Scientist: The target is a VCBS repeat-containing protein from Ferrimonas: MRCLVGVLLLGLWGCQSSSEQDCQPTPSSLHQIEGEQVQVPSKGYVQVLAARGDLNGDGNADLVDIVRFDGGGSGSFYYLSANLAQGCDWQPQESVFLGDRIGLDGLSVIAAEVRVSMRVRGDAEPMATPAHIAVERRFRLTELGLAAVD

The starting minibinder is: SEEELEELLNSLVEDIAKEVYEYLKDKGKNDRYLLKRLKVIVRYVFERRRKKLRRAFNSPEFLEYVFEYLLDYAEDDPDLKEAVEYAKRRMQ

This is the structural model for those sequences.
Amino acid sequence: MRCLVGVLLLGLWGCQSSSEQDCQPTPSSLHQIEGEQVQVPSKGYVQVLAARGDLNGDGNADLVDIVRFDGGGSGSFYYLSANLAQGCDWQPQESVFLGDRIGLDGLSVIAAEVRVSMRVRGDAEPMATPAHIAVERRFRLTELGLAAVD
Amino acid sequence: SEEELEELLNSLVEDIAKEVYEYLKDKGKNDRYLLKRLKVIVRYVFERRRKKLRRAFNSPEFLEYVFEYLLDYAEDDPDLKEAVEYAKRRMQ
């Protein structure tokens, strides 16, 4: 056992890194959508964008993603979802509805702010019109989940 | 007032979503999340048209505008359009 200098150095390798990072959460498949827990992917639900960032200032990279629901009708419903990393587990937050048949251009987390680049229609345009107006939605975590700040 | 408008719109979300839900359920178009999704849809339509609904708030045609916007939303969805037409007849 080479623990003279190695007690500090081997301790750094084996003891420090093990105890500080023993558990990382697996990729989250569980989401809170419209008040119900939903597996993603599952029938009709698919993740379409994802980003990582610290939403609550605890130093852990949280998961933010956008989930699409296609229920077989003409609608494609998009939800912004968040999961907070806590030890080995995720804490799903209530999702935010982004819209029906929107376009998605990007998702990022910058300084605890969630930014969604998306395309929408004008207020009077029929739903058959492809989404074409670029907008950015911005969100921050609150006690009640993600809330718009824009 | 804006508070009065919000209270009315919240009430309409609940009432319209319920009527649309019952119609679709009776036609066998139900799923576990349908009612909650319909509430989200109705609220989404109201938010897209918020300025027009605010201007019409005290108009006797207010409910006609509400259903006009919902039918516009549903134009490409025959099942939803039929359900919204049913809700319109029941709530007039």

All structures and binding outcomes here are computed, not measured.

Binder Y44 rests against target F97 and G99, while R55 has no steady partner. With Y44->W + R55->K, would you predict a stronger or weaker binder?

Colleague: Much stronger in the prediction, so this becomes the incumbent. W44, on helix 2, keeps those contacts and adds target D100 and M127, while binder D76 gains a salt bridge to target R101. The larger ring probably covers more surface, though neither mutation is tested alone.

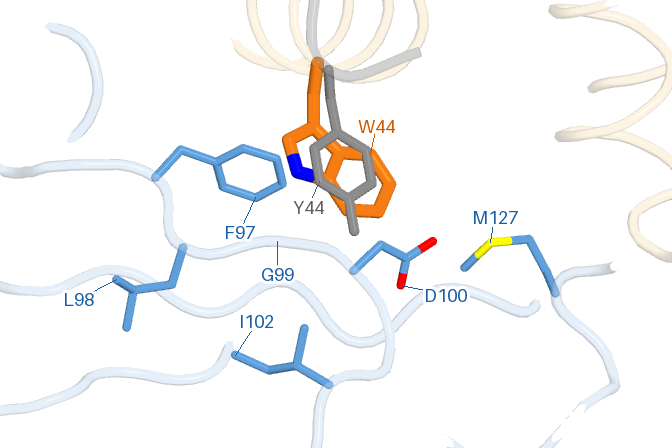
Y44->W near target F97, G99, D100 and M127, with the old side chain gray, the new one orange and target residues blue. Each close-up shows one of several predicted models, with close polar atoms joined by dashes; a bond that most other predictions lack is treated as absent in the text.

Scientist: Binder K36 salt-bridges target E36, and V40 touches target E34 and F97. Is binding gained or reduced with K36->H + V40->E?

Colleague: Predicted binding is greatly reduced. H36 loses the salt bridge, and E40 puts a negative charge beside target E34, which probably repels it.

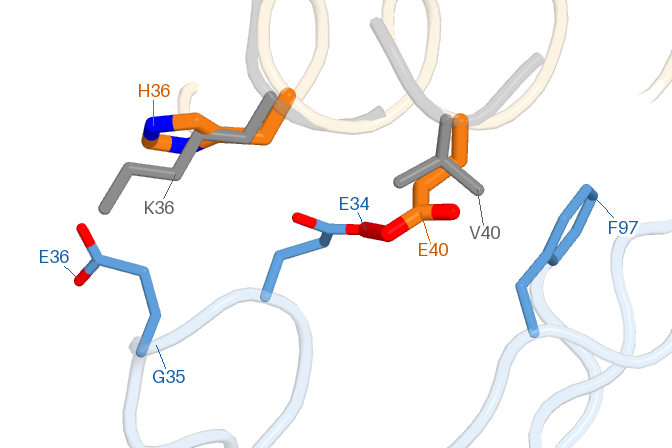
K36->H + V40->E near target E34, E36 and F97.

Scientist: Binder R37 touches target E34, F69 and F77; Y73, on helix 3, hydrogen-bonds to target D100 and touches M127. Is the R37->I + Y73->H version better than the incumbent?

Colleague: No, it's predicted to be far poorer, with no reliable placement on the target. Both shorter side chains may fall short of their partners.

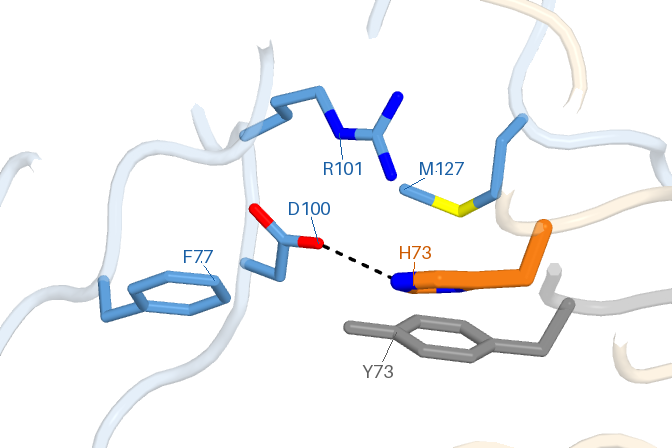
Y73->H near target D100, R101 and M127.

Scientist: Binder Y73 bonds to target D100, and loop residue D77 to the backbone of target S74. Tell me if Y73->H + D77->Y compromises binding.

Colleague: Yes, predicted binding is severely compromised, and the docking is again uncertain. Both steps with H73 suggest that the tyrosine matters, but neither isolates it.

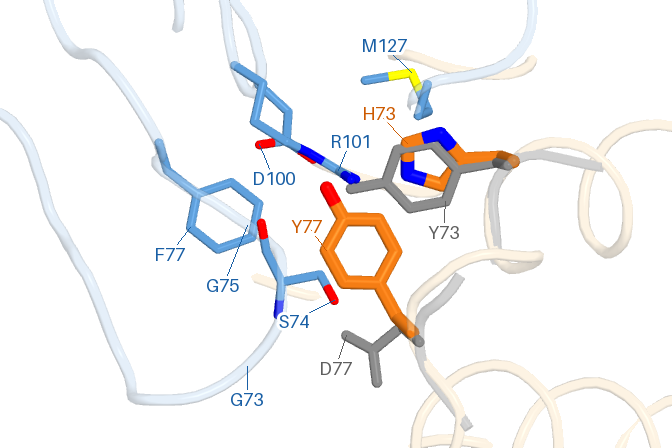
Y73->H + D77->Y, overlaid on the earlier pose, near target S74, D100 and M127.

Scientist: Binder L34, in a loop, and A56, on helix 2, lack steady target contacts. Would you call L34->P + A56->K stronger or weaker?

Colleague: Stronger, as modelled, and both mutations carry forward. Neither new residue makes steady contact, but binder R37 gains a salt bridge to target E34 and a hydrogen bond to Y45, while binder R32 and Y33 let go of target E36. Proline may reshape the loop.

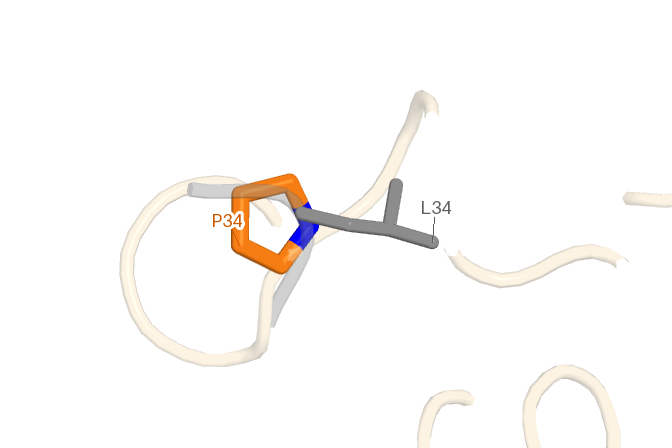
L34->P, with no target residue close enough to draw.

Scientist: Binder K36 touches target E34, V40 and W44 share target F97, and K56 has no steady partner. Is binding gained or reduced with K36->R + V40->N + W44->F + K56->L?

Colleague: Sharply reduced in the prediction, which gives no dependable pose. A polar asparagine and a smaller ring may cover target F97 poorly, but four mutations blur the cause.

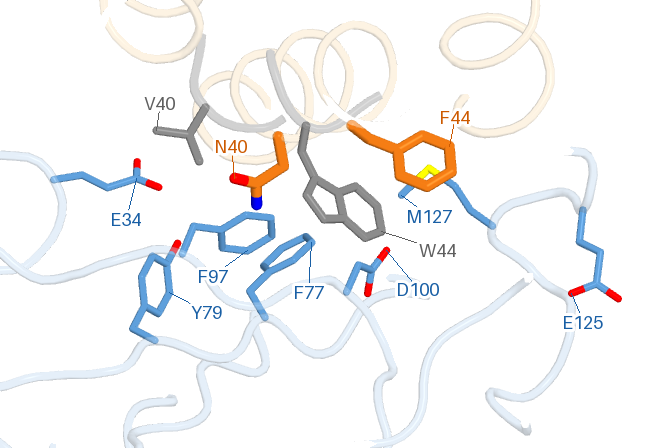
W44->F + V40->N near target E34, F97 and M127.

Scientist: Binder W44 reaches target F97, G99, D100 and M127, and R49 bonds to the backbone of target D123. Does W44->Y + R49->Y make a better binder?

Colleague: No, a much poorer one is predicted. Y44 bonds to the backbone of target D100 but loses M127, and Y49 only grazes target D123. Either loss could be responsible.

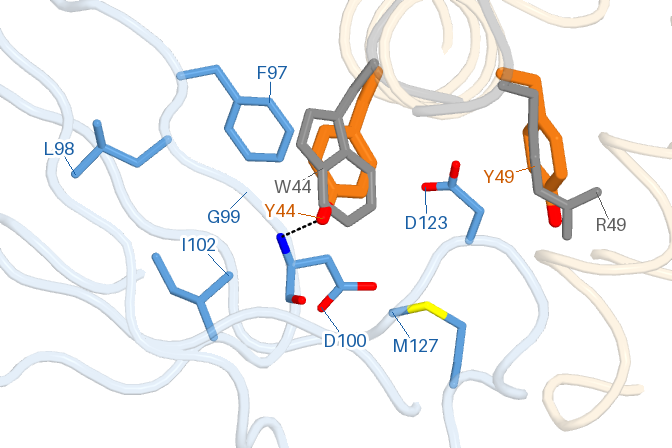
W44->Y + R49->Y near target F97, D100, D123 and M127.

Scientist: Binder R37 pairs with target E34 and bonds to Y45 and Y79, while D77 brushes target S74. Tell me if R37->Q + D77->K compromises binding.

Colleague: Yes, heavily, by the prediction. Q37 keeps target F69, F77 and Y79 but loses E34 and Y45. K77 pairs with target D100 yet sits near positive R101. The lost salt bridge and new repulsion may both count.

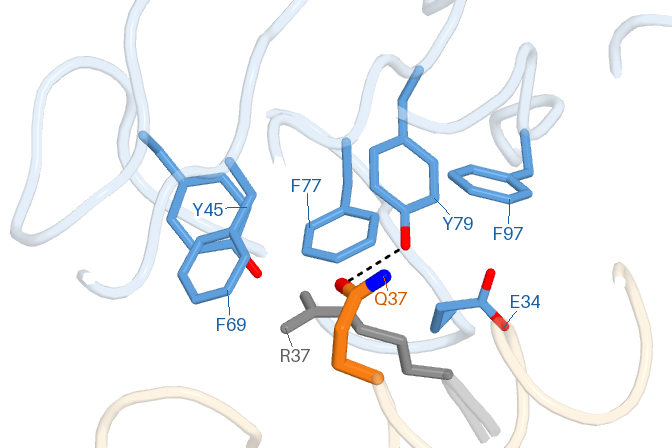
R37->Q near target E34, Y45, F69 and F77.

Scientist: Binder R32 touches target G71 and G73, R37 pairs with target E34, R48 bonds to target G122, and D76 pairs with target R101. Would R32->Q + R37->K + R48->D + D76->E be stronger or weaker?

Colleague: Far weaker, as computed, with no trustworthy pose. Removing three arginines and adding an acid probably suits this acidic surface badly.

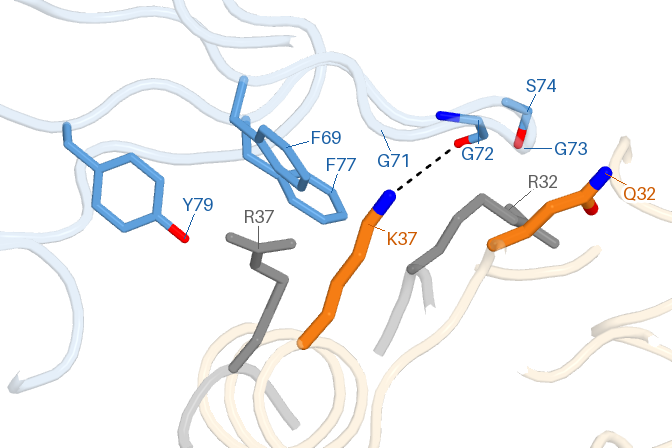
R37->K + R32->Q near target F69, G71, G73 and F77.

Scientist: Binder I41 lies against target F77, and R48 bonds to the backbone of target G122. Is binding gained or reduced with I41->M + R48->K?

Colleague: Modelled binding is much reduced. M41 still meets target F77, but K48 has no steady contact. Lysine keeps the charge, so arginine's reach and hydrogen bonding may matter, although methionine could also contribute.

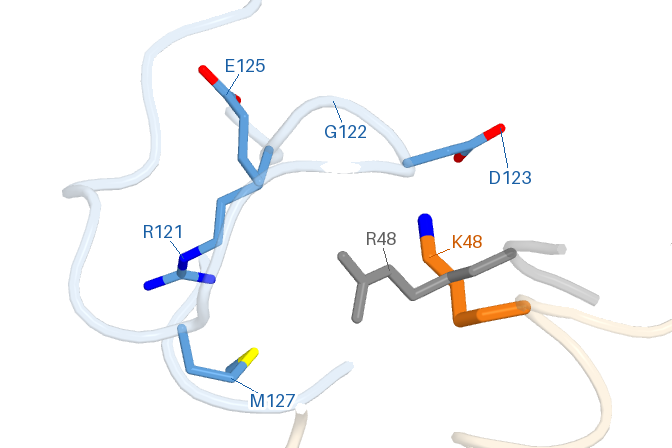
R48->K near target R121, G122 and E125.

Scientist: Binder W44 spans target F97 and M127, and D77 skims target S74. Tell me if W44->V + D77->T compromises binding.

Colleague: Yes, a large loss is predicted, and the binder's placement is uncertain. Valine is probably too small to replace the tryptophan ring.

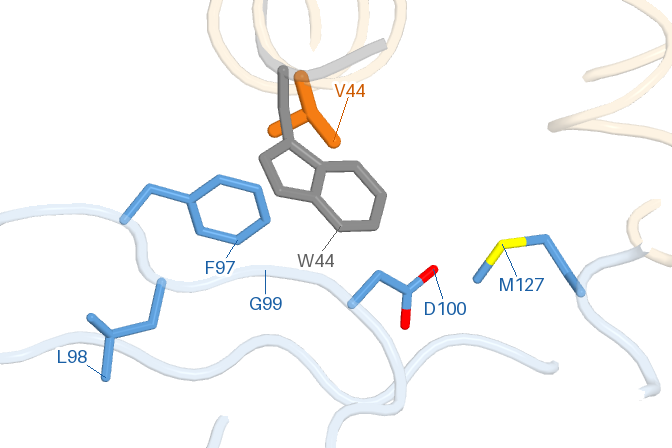
W44->V, overlaid on the earlier pose, near target F97, G99 and M127.

Scientist: Binder N10, N30 and K51 lack steady contacts, and K52 grazes target A124. Would you call N10->D + N30->D + K51->R + K52->S stronger or weaker?

Colleague: Stronger in the prediction, making it the incumbent. The backbone of S52 bonds to target D123, which R51 brushes; D10 and D30 have no steady partners. Binder R48 gains target R121, and binder D72 gains target P126 and M127, though some other contacts lapse. A closer fit to this target loop may explain it, with no single mutation earning the credit.

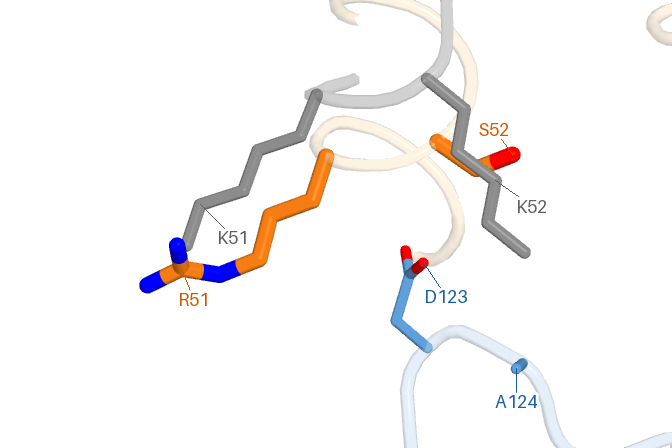
K52->S + K51->R near target D123 and A124.

Scientist: Binder K36 skims target E34 through E36, and R49 bonds to the backbone of target D123. Is binding gained or reduced with K36->L + R49->K?

Colleague: Greatly reduced, as modelled. L36 touches target E34 and K49 keeps the bond, so local contacts explain little. Binder R48 loses target R121 and binder D72 loses target P126 and M127, suggesting an indirect effect.

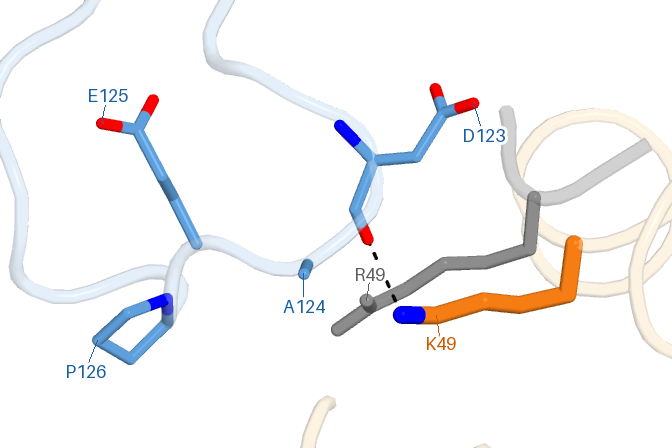
R49->K near target D123, A124 and E125.

Scientist: Binder V40 touches target F97, while binder R48, S52 and D72 hold the target's R121 to M127 stretch. Is V40->R + R48->S + S52->Q + D72->M better than the incumbent?

Colleague: No, it's expected to bind far more poorly. R40 gains target E94 and S95, and Q52 bonds to target D123, but S48 and M72 make only glancing contact. The looser hold on that stretch probably outweighs the gains.

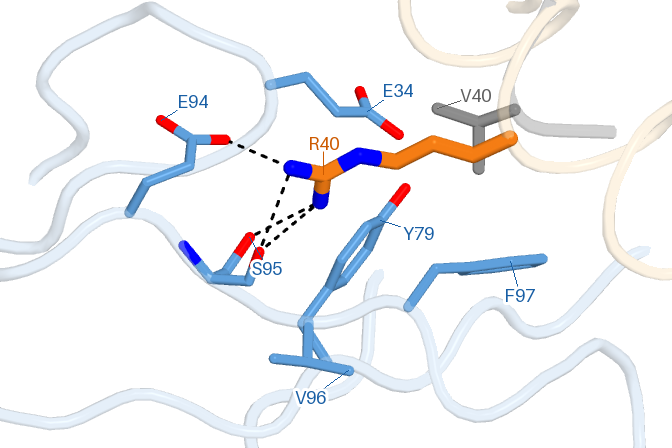
V40->R near target E34, E94, S95 and F97.

Scientist: Binder R37 salt-bridges target E34, and R48 bonds to the backbone of target G122 and E125. Tell me if R37->Y + R48->L compromises binding.

Colleague: Yes, predicted binding falls steeply, and the pose shifts. Y37 lies among the target's aromatic rings without the salt bridge, and L48 has no steady contact. Packing alone seems unable to replace these arginines.

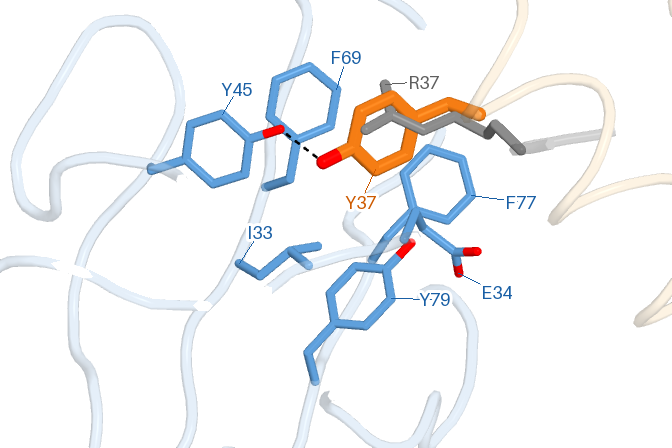
R37->Y near target E34, Y45, F69 and F77.

Scientist: Binder R32 brushes target G71, G73 and S74; D72 touches target P126 and bonds to M127. Would R32->N + D72->N be stronger or weaker?

Colleague: Neither; predicted binding is comparable, so the incumbent stays. N32 meets target F69 and bonds to the backbone of G71, while N72 loses the bond to target M127. The gain and loss may cancel.

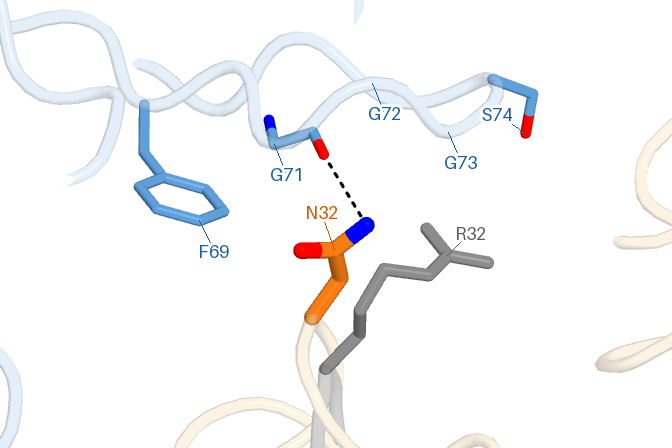
R32->N near target F69, G71 and G73.

Scientist: Which design comes out best overall?

Colleague: The one carrying Y44->W + R55->K, then L34->P + A56->K, then N10->D + N30->D + K51->R + K52->S. It is predicted to bind far better than the start, with a confidently modelled interface: SEEELEELLDSLVEDIAKEVYEYLKDKGKDDRYPLKRLKVIVRWVFERRRRSLRKKFNSPEFLEYVFEYLLDYAEDDPDLKEAVEYAKRRMQ

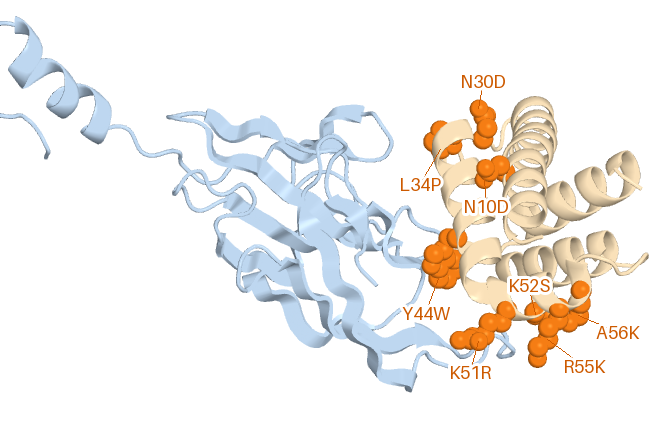
The final complex, with the target pale blue, the binder pale orange and side chains that differ from the start as orange spheres.

Scientist: What does this target want from a binder?

Colleague: The predictions favor a hydrophobic center on helix 2, flanked by arginines. Binder V40 and I41 supply aliphatic contacts to target F97 and F77, and W44 supplies a ring large enough to span target F97 and M127. Binder R37 both lies against target F69 and F77 and pairs with E34. Binder R48 and R49 bond to the backbone of the target's G122 to E125 loop, helped by a backbone bond from binder S52. On helix 3, binder D72 bonds to target M127, and binder Y73 offers target D100 a ring and a hydrogen bond.

Because the mutations come in groups, individual preferences remain inferences. Still, the predictions argue against shrinking binder W44 or Y73, putting polar or charged residues at binder position 40, or replacing binder R37, R48 or R49, even with lysine.